# A helical minibinder against an AB hydrolase-1 domain-containing protein

Target sequence: MTTFDPANSGNGNPGVSRRKVLRVAVAGAGAASVLGSSFVSAAASQHPPETGNATAFDDAFRVTFHKQQVGDVEVFYREAGPKNAPVLLLLHGFPTSSHMFRNLMPLLASQYRVIAPDLPGFGNTTTPARGAFDYTFDNLFKVIEGFTEALGLSRYALYIFDYGAPVGLRLAAAHPERVTAIISQNGNAYLEGFSDQWDPWQAYWRDPTPANREACRPSLLPATIRDWQYGTGADPQKLSPDGYNLDILYMARPGAEDIQLDLILDYRSNVSAYPAFQAYLRQHQPPLLAVWGKHDPAFIPPGALAFRKDIPDAEVHLLDTGHFALETHAPEVAAYIREFLGRKMRV

Starting binder sequence: MTKEENKEQAKEQMREYFRRMKKFLREAMREGPEAERKVKEAAKLFYRFFKNMIKNIYGEGSDDFKELNSFLTGLYKDLLENPFQD

Structure prediction before any mutation:
């Protein structure tokens, strides 16, 4: 057995970059604000300064990090917002993890309880070794289902992205009464949403030989992640290197590529499930918002528009960006979500 | 990373994956013509995927695309013409 060739170029752990926490001041509102604002400098001089302002501000915007055991899987998740607020469950996709929501979660946390788990095989979720856990989308769904039940989540809106779309749609079809709305951000459920870049995957689906498996491995390469998935159609000045560098780092972990090739093969089960997902959408008519990076090289805009075939009232917004719209357009996506859920979310 | 460093990383990744495809092709040639045909088809899909990827990243007609596409095409031809040489 040959030792791992070091990819000698990867000899540095990327240094831990220190990210400045941006403090957001929340101003009071209403008529008292108008009178108080012109008076603030004079009135404030008569009061001792408050010690420890973190309590009033940080609880609304603070993201916290947790683990939840689900059978043999320890699910890592991010959480923000009030415990009794309406829940928004955020489902990431390939090749990333809940860190893709790092800029979105604080923007929603004043009104929503936002929860972002790492799927098995991604991020900081710990799963049994590949032979002891079968990496299929049905099993990813079962872990997320168990996760929602362990947290006592009986009603939620779903944010579905990439691989998170077939997981989330399995969850919604299994528990339609729990779903208050769906936000699809480049989360495909229709054949017309596939670009012409899927040929190696489709060949592997039809004939799972070792050679066809290797033809899919370019999807896992650092250049593919950084330049193709993150970079295509995105403004490079808005594209932080932190997201794709973390994904590249996690893909380099022992066994990670074989896990991902297993999921690539099993993606054929999602395509087979598309009629069932579409039937769920037709039957239950969940409020649906599609917010879609229009330059996505894998999931093209016809996939976003196709939701209207089953949900005529679906709202569709195409953004001038690529697959990872939250890397460049988190404020815009947050604004669409807040406006949409405020009108449409099922109570 | 600089643009030149990114291009060199992509080239090294291409070299590694064509090296693996050579191994599969050599094995398939020992098994027979049907196995050989299947590996050549997989190699063609890999080549076309990579070509479309660099076209989308760099833009068809750019000097960067031309450089990387020439390198990729060279590796693909070498696979087909010299499968028993690394």
């Amino acid at each position: 057995m040959t030792t791992f060739d070091p990819a000698n170029s990867g000899n540095g752990n990327p240094g831990v970059s220190r990210r400045k926490v941006l403090r957001v001041a929340v101003a009071g509102a209403g008529a008292a604000s108008v009178l108080g604002s012109s008076f603030v400098s004079a009135a404030a001089s008569q009061h001792p300064p408050e010690t420890g302002n973190a309590t009033a501000f940080d609880d609304a915007f603070r993201v916290t990090f947790h683990k939840q055991q689900v059978g043999d899987v320890e699910v890592f998740y991010r959480e923000a917002g009030p415990k009794n607020a309406p829940v928004l469950l955020l489902l990431h996709g390939f090749p990333t993890s809940s860190h893709m929501f790092r800029n979105l979660m604080p923007l929603l946390a004043s009104q929503y309880r936002v929860i972002a788990p790492d799927l098995p095989g991604f991020g900081n979720t710990t799963t049994p070794a590949r032979g002891a856990f079968d990496y299929t989308f049905d099993n990813l769904f079962k872990v997320i289902e168990g996760f929602t039940e362990a947290l006592g989540l009986s009603r939620y809106a779903l944010y579905i992205f990439d691989y998170g779309a077939p997981v989330g749609l399995r969850l919604a079809a299994a528990h339609p009464e729990r779903v208050t709305a769906i936000i699809s951000q480049n989360g495909n459920a229709y054949l017309e949403g596939f670009s012409d870049q899927w040929d190696p995957w489709q060949a592997y689906w039809r004939d799972p030989t070792p050679a066809n498996r290797e033809a899919c491995r370019p999807s896992l390469l650092p250049a593919t992640i950084r330049d193709w998935q993150y970079g295509t159609g995105a403004d490079p000045q808005k594209l932080s290197p932190d997201g794709y560098n973390l994904d590249i780092l996690y893909m380099a972990r022992p066994g990670a590529e074989d896990i991902q090739l297993d999921l690539i093969l099993d993606y054929r089960s999602n395509v087979s499930a598309y009629p069932a997902f579409q039937a769920y959408l037709r039957q239950h008519q969940p409020p649906l918002l599609a917010v879609w990076g229009k330059h996505d090289p894998a999931f093209i805009p016809p996939g976003a528009l196709a939701f209207r075939k089953d949900i005529p009232d679906a709202e569709v917004h195409l953004l001038d960006t690529g697959h990872f719209a939250l890397e460049t357009h988190a404020p815009e996506v947050a604004a669409y979500i807040r406006e949409f859920l405020g009108r449409k979310m099922r109570v | 990373m600089t643009k030149e460093e990114n291009k060199e990383q992509a080239k090294e990744q291409m070299r590694e994956y064509f090296r693996r495809m050579k191994k599969f092709l050599r094995e398939a040639m020992r098994e027979g013509p049907e196995a050989e045909r299947k590996v050549k088809e997989a190699a063609k899909l890999f080549y076309r995927f990579f070509k479309n990827m660099i076209k989308n990243i760099y833009g068809e007609g750019s000097d960067d695309f031309k450089e990387l596409n020439s390198f990729l095409t060279g590796l693909y031809k070498d696979l087909l013409e010299n499968p028993f040489q690394d």

The site on this AB hydrolase-1 domain-containing protein is mostly helical. Its alanines and prolines, with Leu221 and Trp228, offer nonpolar surface among charged residues such as Glu214, Arg226 and Asp227. The 86-residue binder meets it with its first two helices; every residue numbered above 86 is the target's.

All structures and outcomes here are computed, and none has been tested experimentally. Each variant is compared with the parent sequence, the best design so far, and its mutations are kept only if it becomes the new parent.

## Along the two contact helices

The first variant has glutamate in place of Met1 and isoleucine in place of Gln13. Met1 grazes Arg226, while Gln13 rests on Leu221 and Pro222. With these mutations, predicted binding suffers. Glu1 finds no lasting partner, and Ile13 keeps Leu221 but loses Pro222, although Tyr17 picks up Pro218. The shorter, branched side chain may lack glutamine's reach, but the two effects cannot be separated.

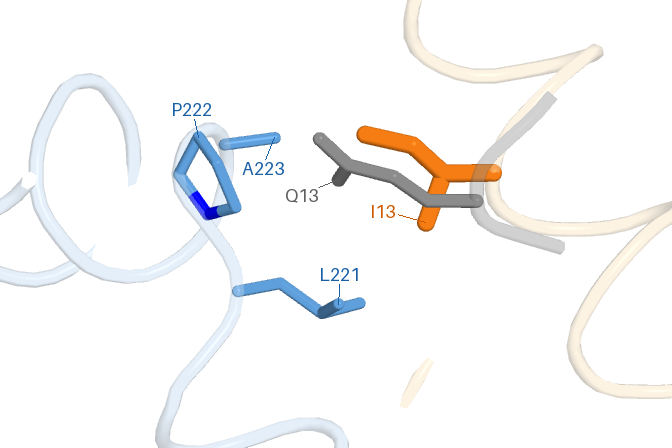
Isoleucine (orange) in place of Gln13 (gray), with target Leu221, Pro222 and Ala223 in blue. Throughout, dashed lines are the polar contacts of just the one model drawn; the text counts only contacts that most of the models share.

Next come aspartate in place of Arg20 and arginine in place of Lys38. The original residues form salt bridges with Glu214 and Asp207, respectively. Compared with the parent sequence, this variant shows a large loss of predicted affinity. The binder can no longer be placed reliably, so its contacts are unknown. Repulsion between Asp20 and Glu214 is a plausible cause, since position 38 keeps its charge.

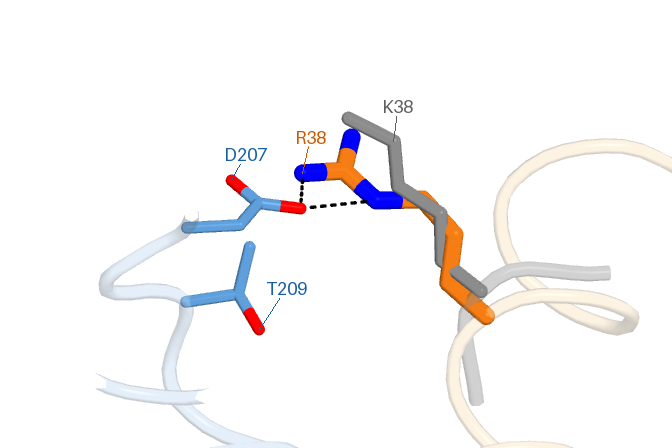
Arginine in place of Lys38, with target Asp207 and Thr209.

Methionine in place of both Ala10 and Ala42 enlarges two small residues: Ala10 brushes Ala223, and Ala42 sits against Ala211 and Asn212. The pair is predicted to make a poorer binder. Met10 reaches Ala223 and Asp227, and Met42 spreads over Pro200, Ala203, Asn212 and Ala215. However, Tyr17 leaves Arg217 and Leu221, and Phe49 leaves Pro200, suggesting that the added bulk disturbs existing packing.

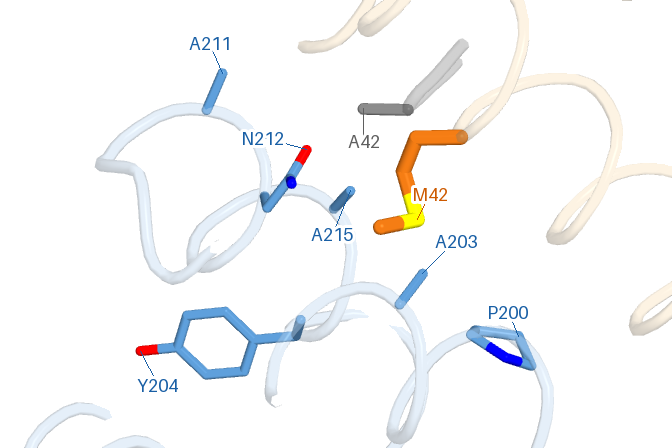
Methionine in place of Ala42, with target Pro200, Ala203, Ala211, Asn212 and Ala215.

## The Pro218 patch and its flanks

Methionine in place of Phe46 replaces a ring that lies on Ala215 and Pro218. Binding is expected to increase greatly, and this variant becomes the parent sequence. Met46 keeps both partners, while Met21 gains Glu214 and Ala215, and Phe49 gains Ser219. A slimmer, flexible nonpolar side chain probably lets its neighbours settle onto the target.

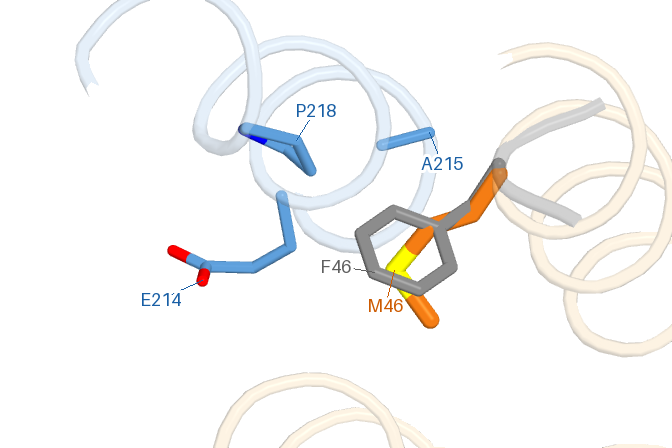
Methionine in place of Phe46, with target Glu214, Ala215 and Pro218.

Now take arginine in place of Asn6 and leucine in place of Phe24. Asn6 only skims Arg226, and Phe24 covers Pro210 and Glu214. Here modelled binding improves, and both mutations join the parent sequence. Arg6 forms a salt bridge with Asp227 despite lying against the positive Arg226. Leu24 keeps the ring's partners and adds Ala211, which Met21 now also reaches, while Arg48 loses its salt bridge to Asp199. The new charge pair, a closer fit at Ala211, or both could be responsible.

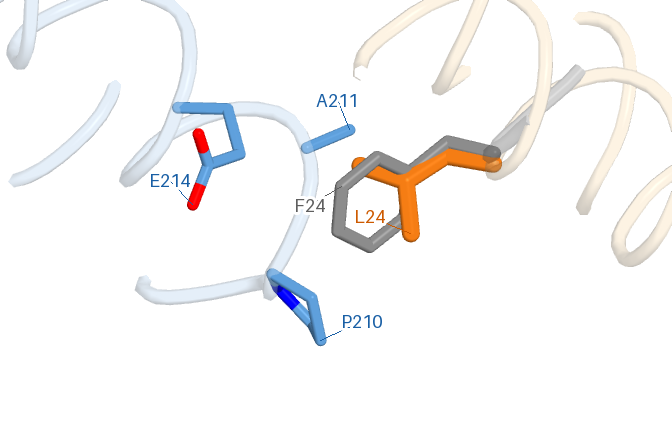
Leucine in place of Phe24, with target Pro210, Ala211 and Glu214.

Aspartate in place of Arg6 and tryptophan in place of Met46 alter the partner of Asp227 and the residue over Ala215 and Pro218. Relative to the parent sequence, computed affinity falls steeply. Asp6 makes its own salt bridge, to Arg226, and Trp46 retains methionine's partners, but Met21 loses Ala211, Glu214 and Ala215. Those contacts are also absent with Phe46, so a ring here may hold the first helix away, though Asp6 could contribute to the loss.

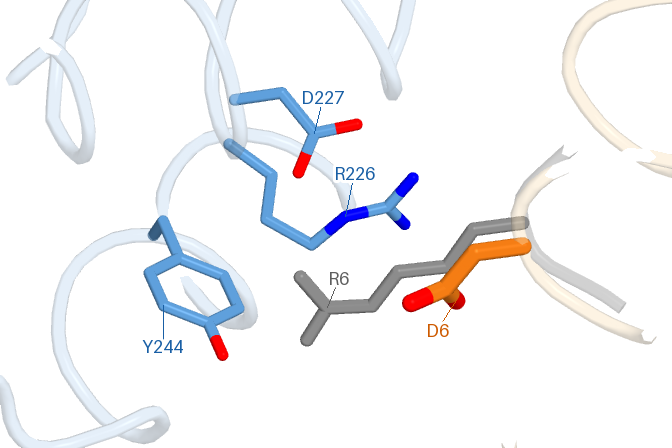
Aspartate in place of Arg6, with target Arg226, Asp227 and Tyr244.

Further along the second helix, a variant has methionine in place of Phe50 and glutamine in place of Met53. Phe50 contacts Pro218 and Leu221; Met53 contacts Thr224 and Trp228. The mutations are predicted to leave binding about unchanged. Met50 keeps only Pro218 and Gln53 only Trp228, so this stretch seems to tolerate somewhat lighter packing.

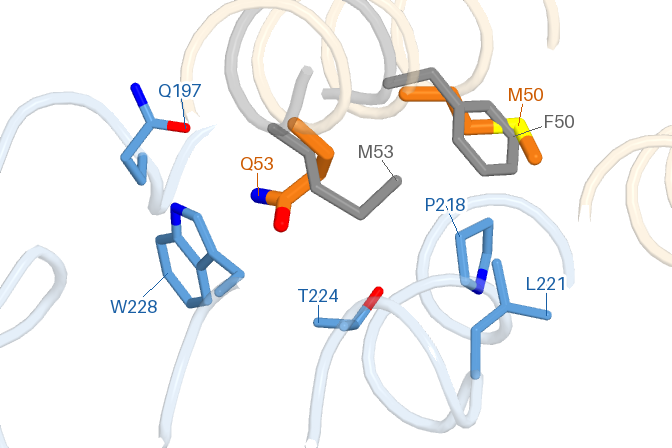
Glutamine in place of Met53 and methionine in place of Phe50, with target Pro218, Leu221, Thr224 and Trp228.

Glycine in place of Ala28 and lysine in place of Gln85 affect residues with no persistent target contact. Binding is expected to stay level with the parent sequence. Neither replacement engages the target, which probably explains the indifference.

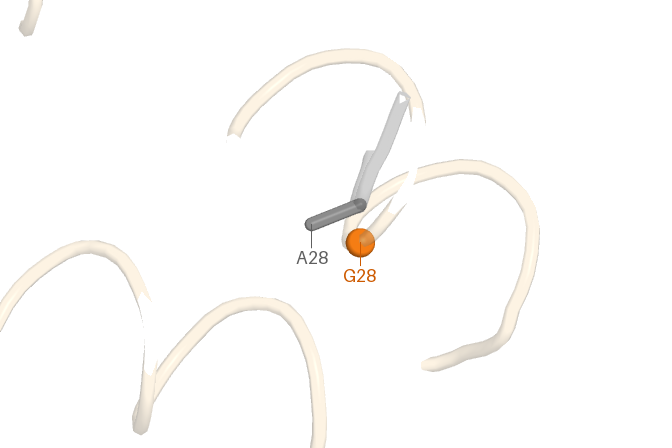
Glycine in place of Ala28, with no target residue near enough to show.

Another variant carries methionine in place of Tyr17 and tryptophan in place of Phe49. Tyr17 leans on Arg217 and Leu221, and Phe49 on Pro200, Pro218 and Ser219. With this pair, predicted binding improves, and both mutations pass into the parent sequence. Met17 adds Pro218 to tyrosine's partners. Trp49 extends the old footprint to Gln197 and Thr224 and hydrogen bonds with Gln197, including its backbone. Asn52 also bonds to Gln197, and Gln13 to the backbone of Ala223. A broad ring with a hydrogen bond donor plausibly suits this partly polar surface, though Met17 may share the credit.

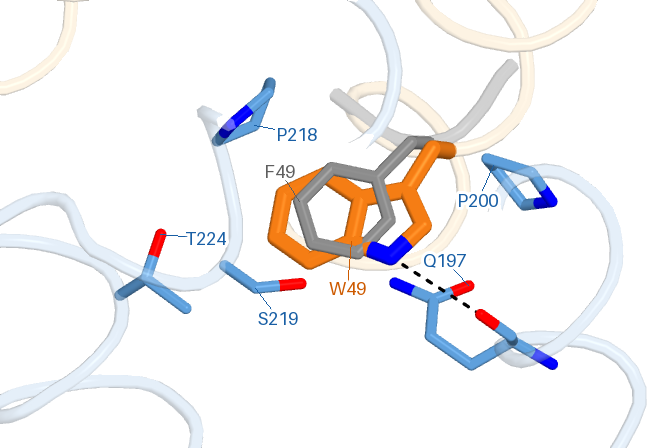
Tryptophan in place of Phe49, with target Gln197, Pro200, Pro218, Ser219 and Thr224.

Arginine in place of Met46 puts a charge at the position facing Ala215 and Pro218. Compared with the parent sequence, the variant loses predicted affinity. Arg46 keeps Pro218 and forms a salt bridge and hydrogen bond with Glu214, but gives up Ala215. Met21 also loses Ala211, and Ala42 loses Asn212. The polar bonds apparently do not repay the lost nonpolar fit.

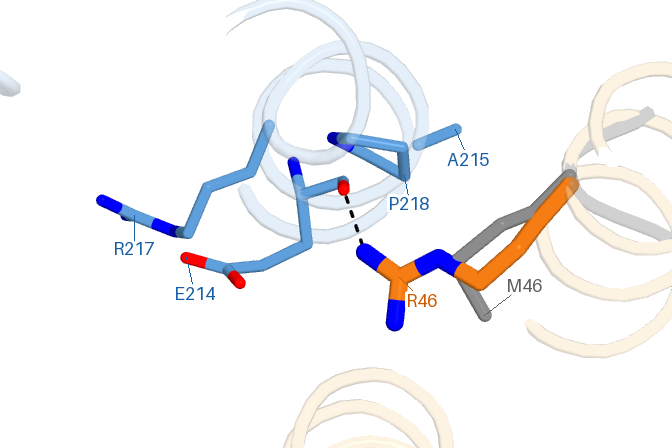
Arginine in place of Met46, with target Glu214, Ala215, Arg217 and Pro218.

## The Ala211 side and the binder's outer surface

Isoleucine in place of Met21 comes with glutamine in place of Arg48. Met21 spans Ala211, Glu214 and Ala215, whereas Arg48 now has no regular partner. The variant is predicted to bind about as well as its parent. Ile21 merely brushes Ala211, Gln48 stays free, and Leu45 regains Asp199. Met21's contacts may therefore be more a sign of good seating than its cause.

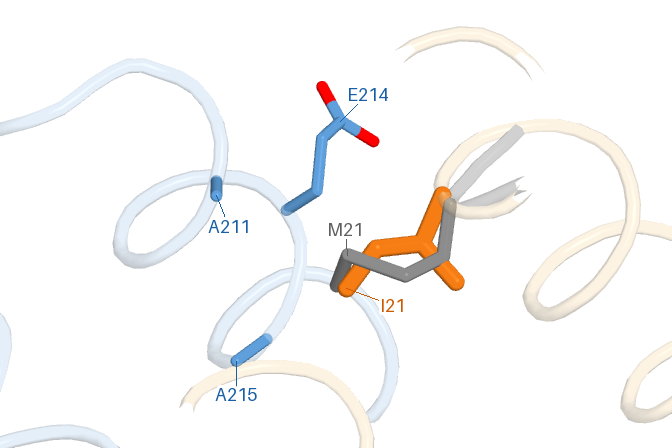
Isoleucine in place of Met21, with target Ala211, Glu214 and Ala215.

Phenylalanine in place of Asn69 and glycine in place of Phe84 change the third helix and the tail, both at positions off the interface. Binding is expected to hold steady. The new residues also stay clear of the target, so their very different sizes seem to matter little.

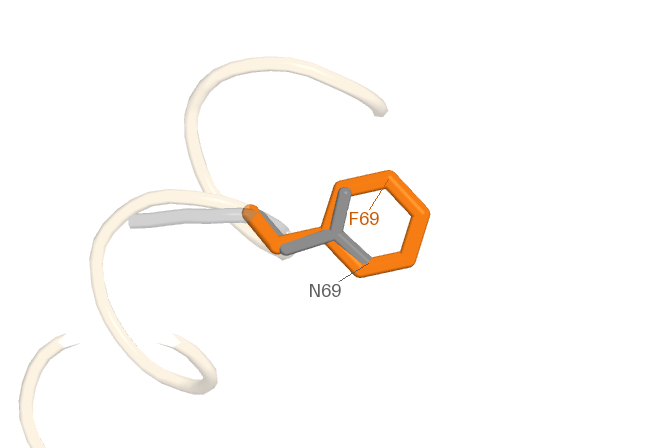
Phenylalanine in place of Asn69, with no target residue near enough to show.

## Around Ala223 and Arg226

Next are glutamate in place of Gln13 and asparagine in place of Gly61. Gln13 touches Leu221 and Pro222 and bonds to the Ala223 backbone; Gly61 lies in a loop without a target partner. Modelled binding is essentially unaffected. Glu13 reproduces glutamine's contacts, presumably through its similar shape, and Asn61 adds none.

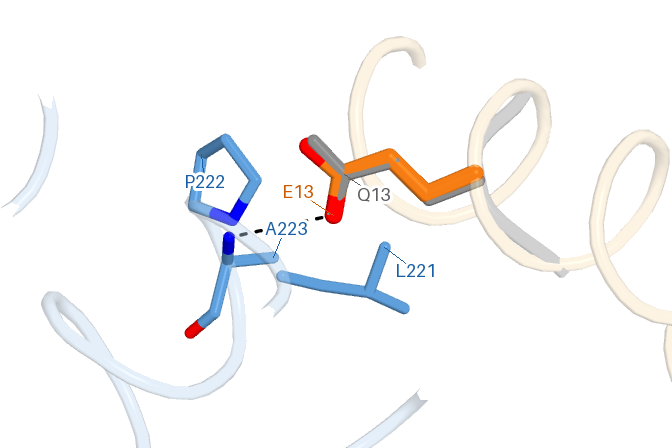
Glutamate in place of Gln13, with target Leu221, Pro222 and Ala223.

Valine in place of Gln9 and arginine in place of Met53 change a hydrogen bond partner of Arg226 and a residue lying on Thr224 and Trp228. Against the parent sequence, computed affinity shows no real change. Val9 loses its contact, while Arg53 preserves the packing and bonds to Thr224. Either both effects are small or they cancel.

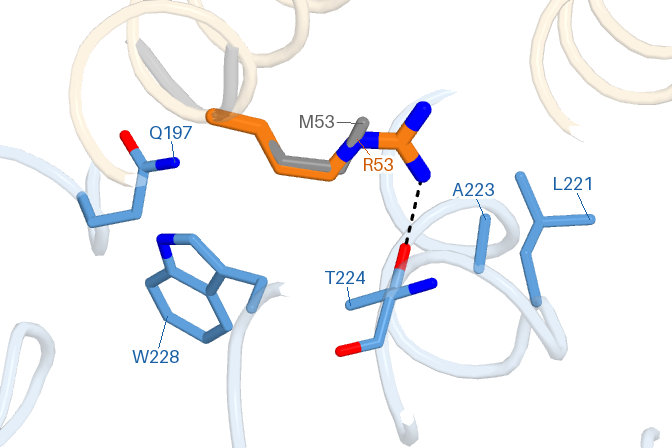
Arginine in place of Met53, with target Gln197, Thr224 and Trp228.

Consider glutamate in place of Ala10 and aspartate in place of Leu45. Ala10 just reaches Ala223, and Leu45 rests on Pro200. Together they are predicted to make a much poorer binder. Glu10 forms a salt bridge with Arg226, but Asp45 leaves the target and the whole binder shifts. Arg6 loses its packing against Arg226, Gln9 its hydrogen bond there, and Gln13 its contact with Pro222. An acid may be unwelcome beside Pro200 and Asp199, or Glu10 may pull the first helix out of position.

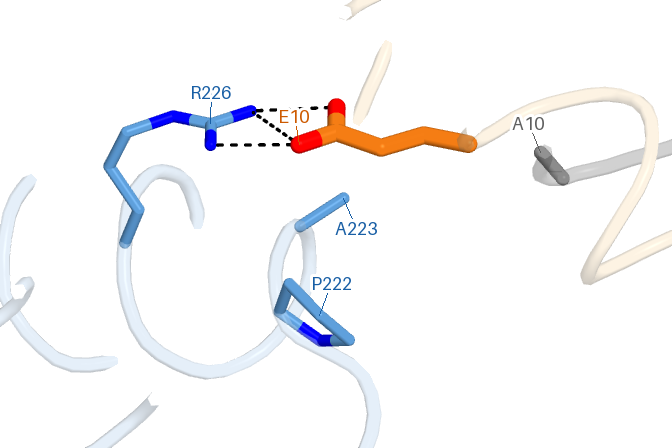
Glutamate in place of Ala10, with the parent binder overlaid on the new pose beside target Pro222, Ala223 and Arg226.

## The interface as a whole

The best design carries Arg6, Met17, Leu24, Met46 and Trp49. Its interface is confidently modelled, and its predicted binding is far better than that of the start.

Final sequence: MTKEERKEQAKEQMREMFRRMKKLLREAMREGPEAERKVKEAAKLMYRWFKNMIKNIYGEGSDDFKELNSFLTGLYKDLLENPFQD

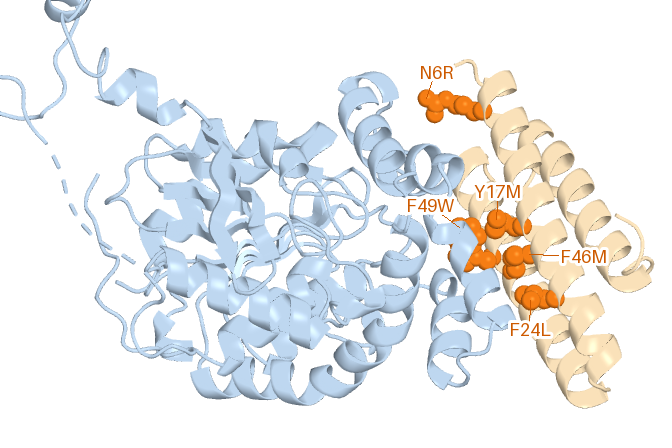
The final complex, with the target pale blue, the binder pale orange and side chains that differ from the start as orange spheres.

The predictions most clearly favor a flexible, nonpolar side chain at binder position 46, over the target's Ala215 and Pro218, where methionine outperforms both phenylalanine and arginine. They also favor two pairs whose members are not tested separately: Trp49 reaching Gln197 with Met17 on Pro218, and Arg6 beside Asp227 with Leu24 over Ala211. Positions 9, 21, 50 and 53 appear more forgiving.

On the evidence of paired mutations, the predictions favor keeping alanines at 10 and 42, arginine at 20 opposite Glu214, a glutamine-shaped residue at 13, and leucine at 45 against Pro200. They disfavor rings or positive charge at 46, acids at 20 or 45, and added bulk or salt bridges that come at the expense of the surrounding packing.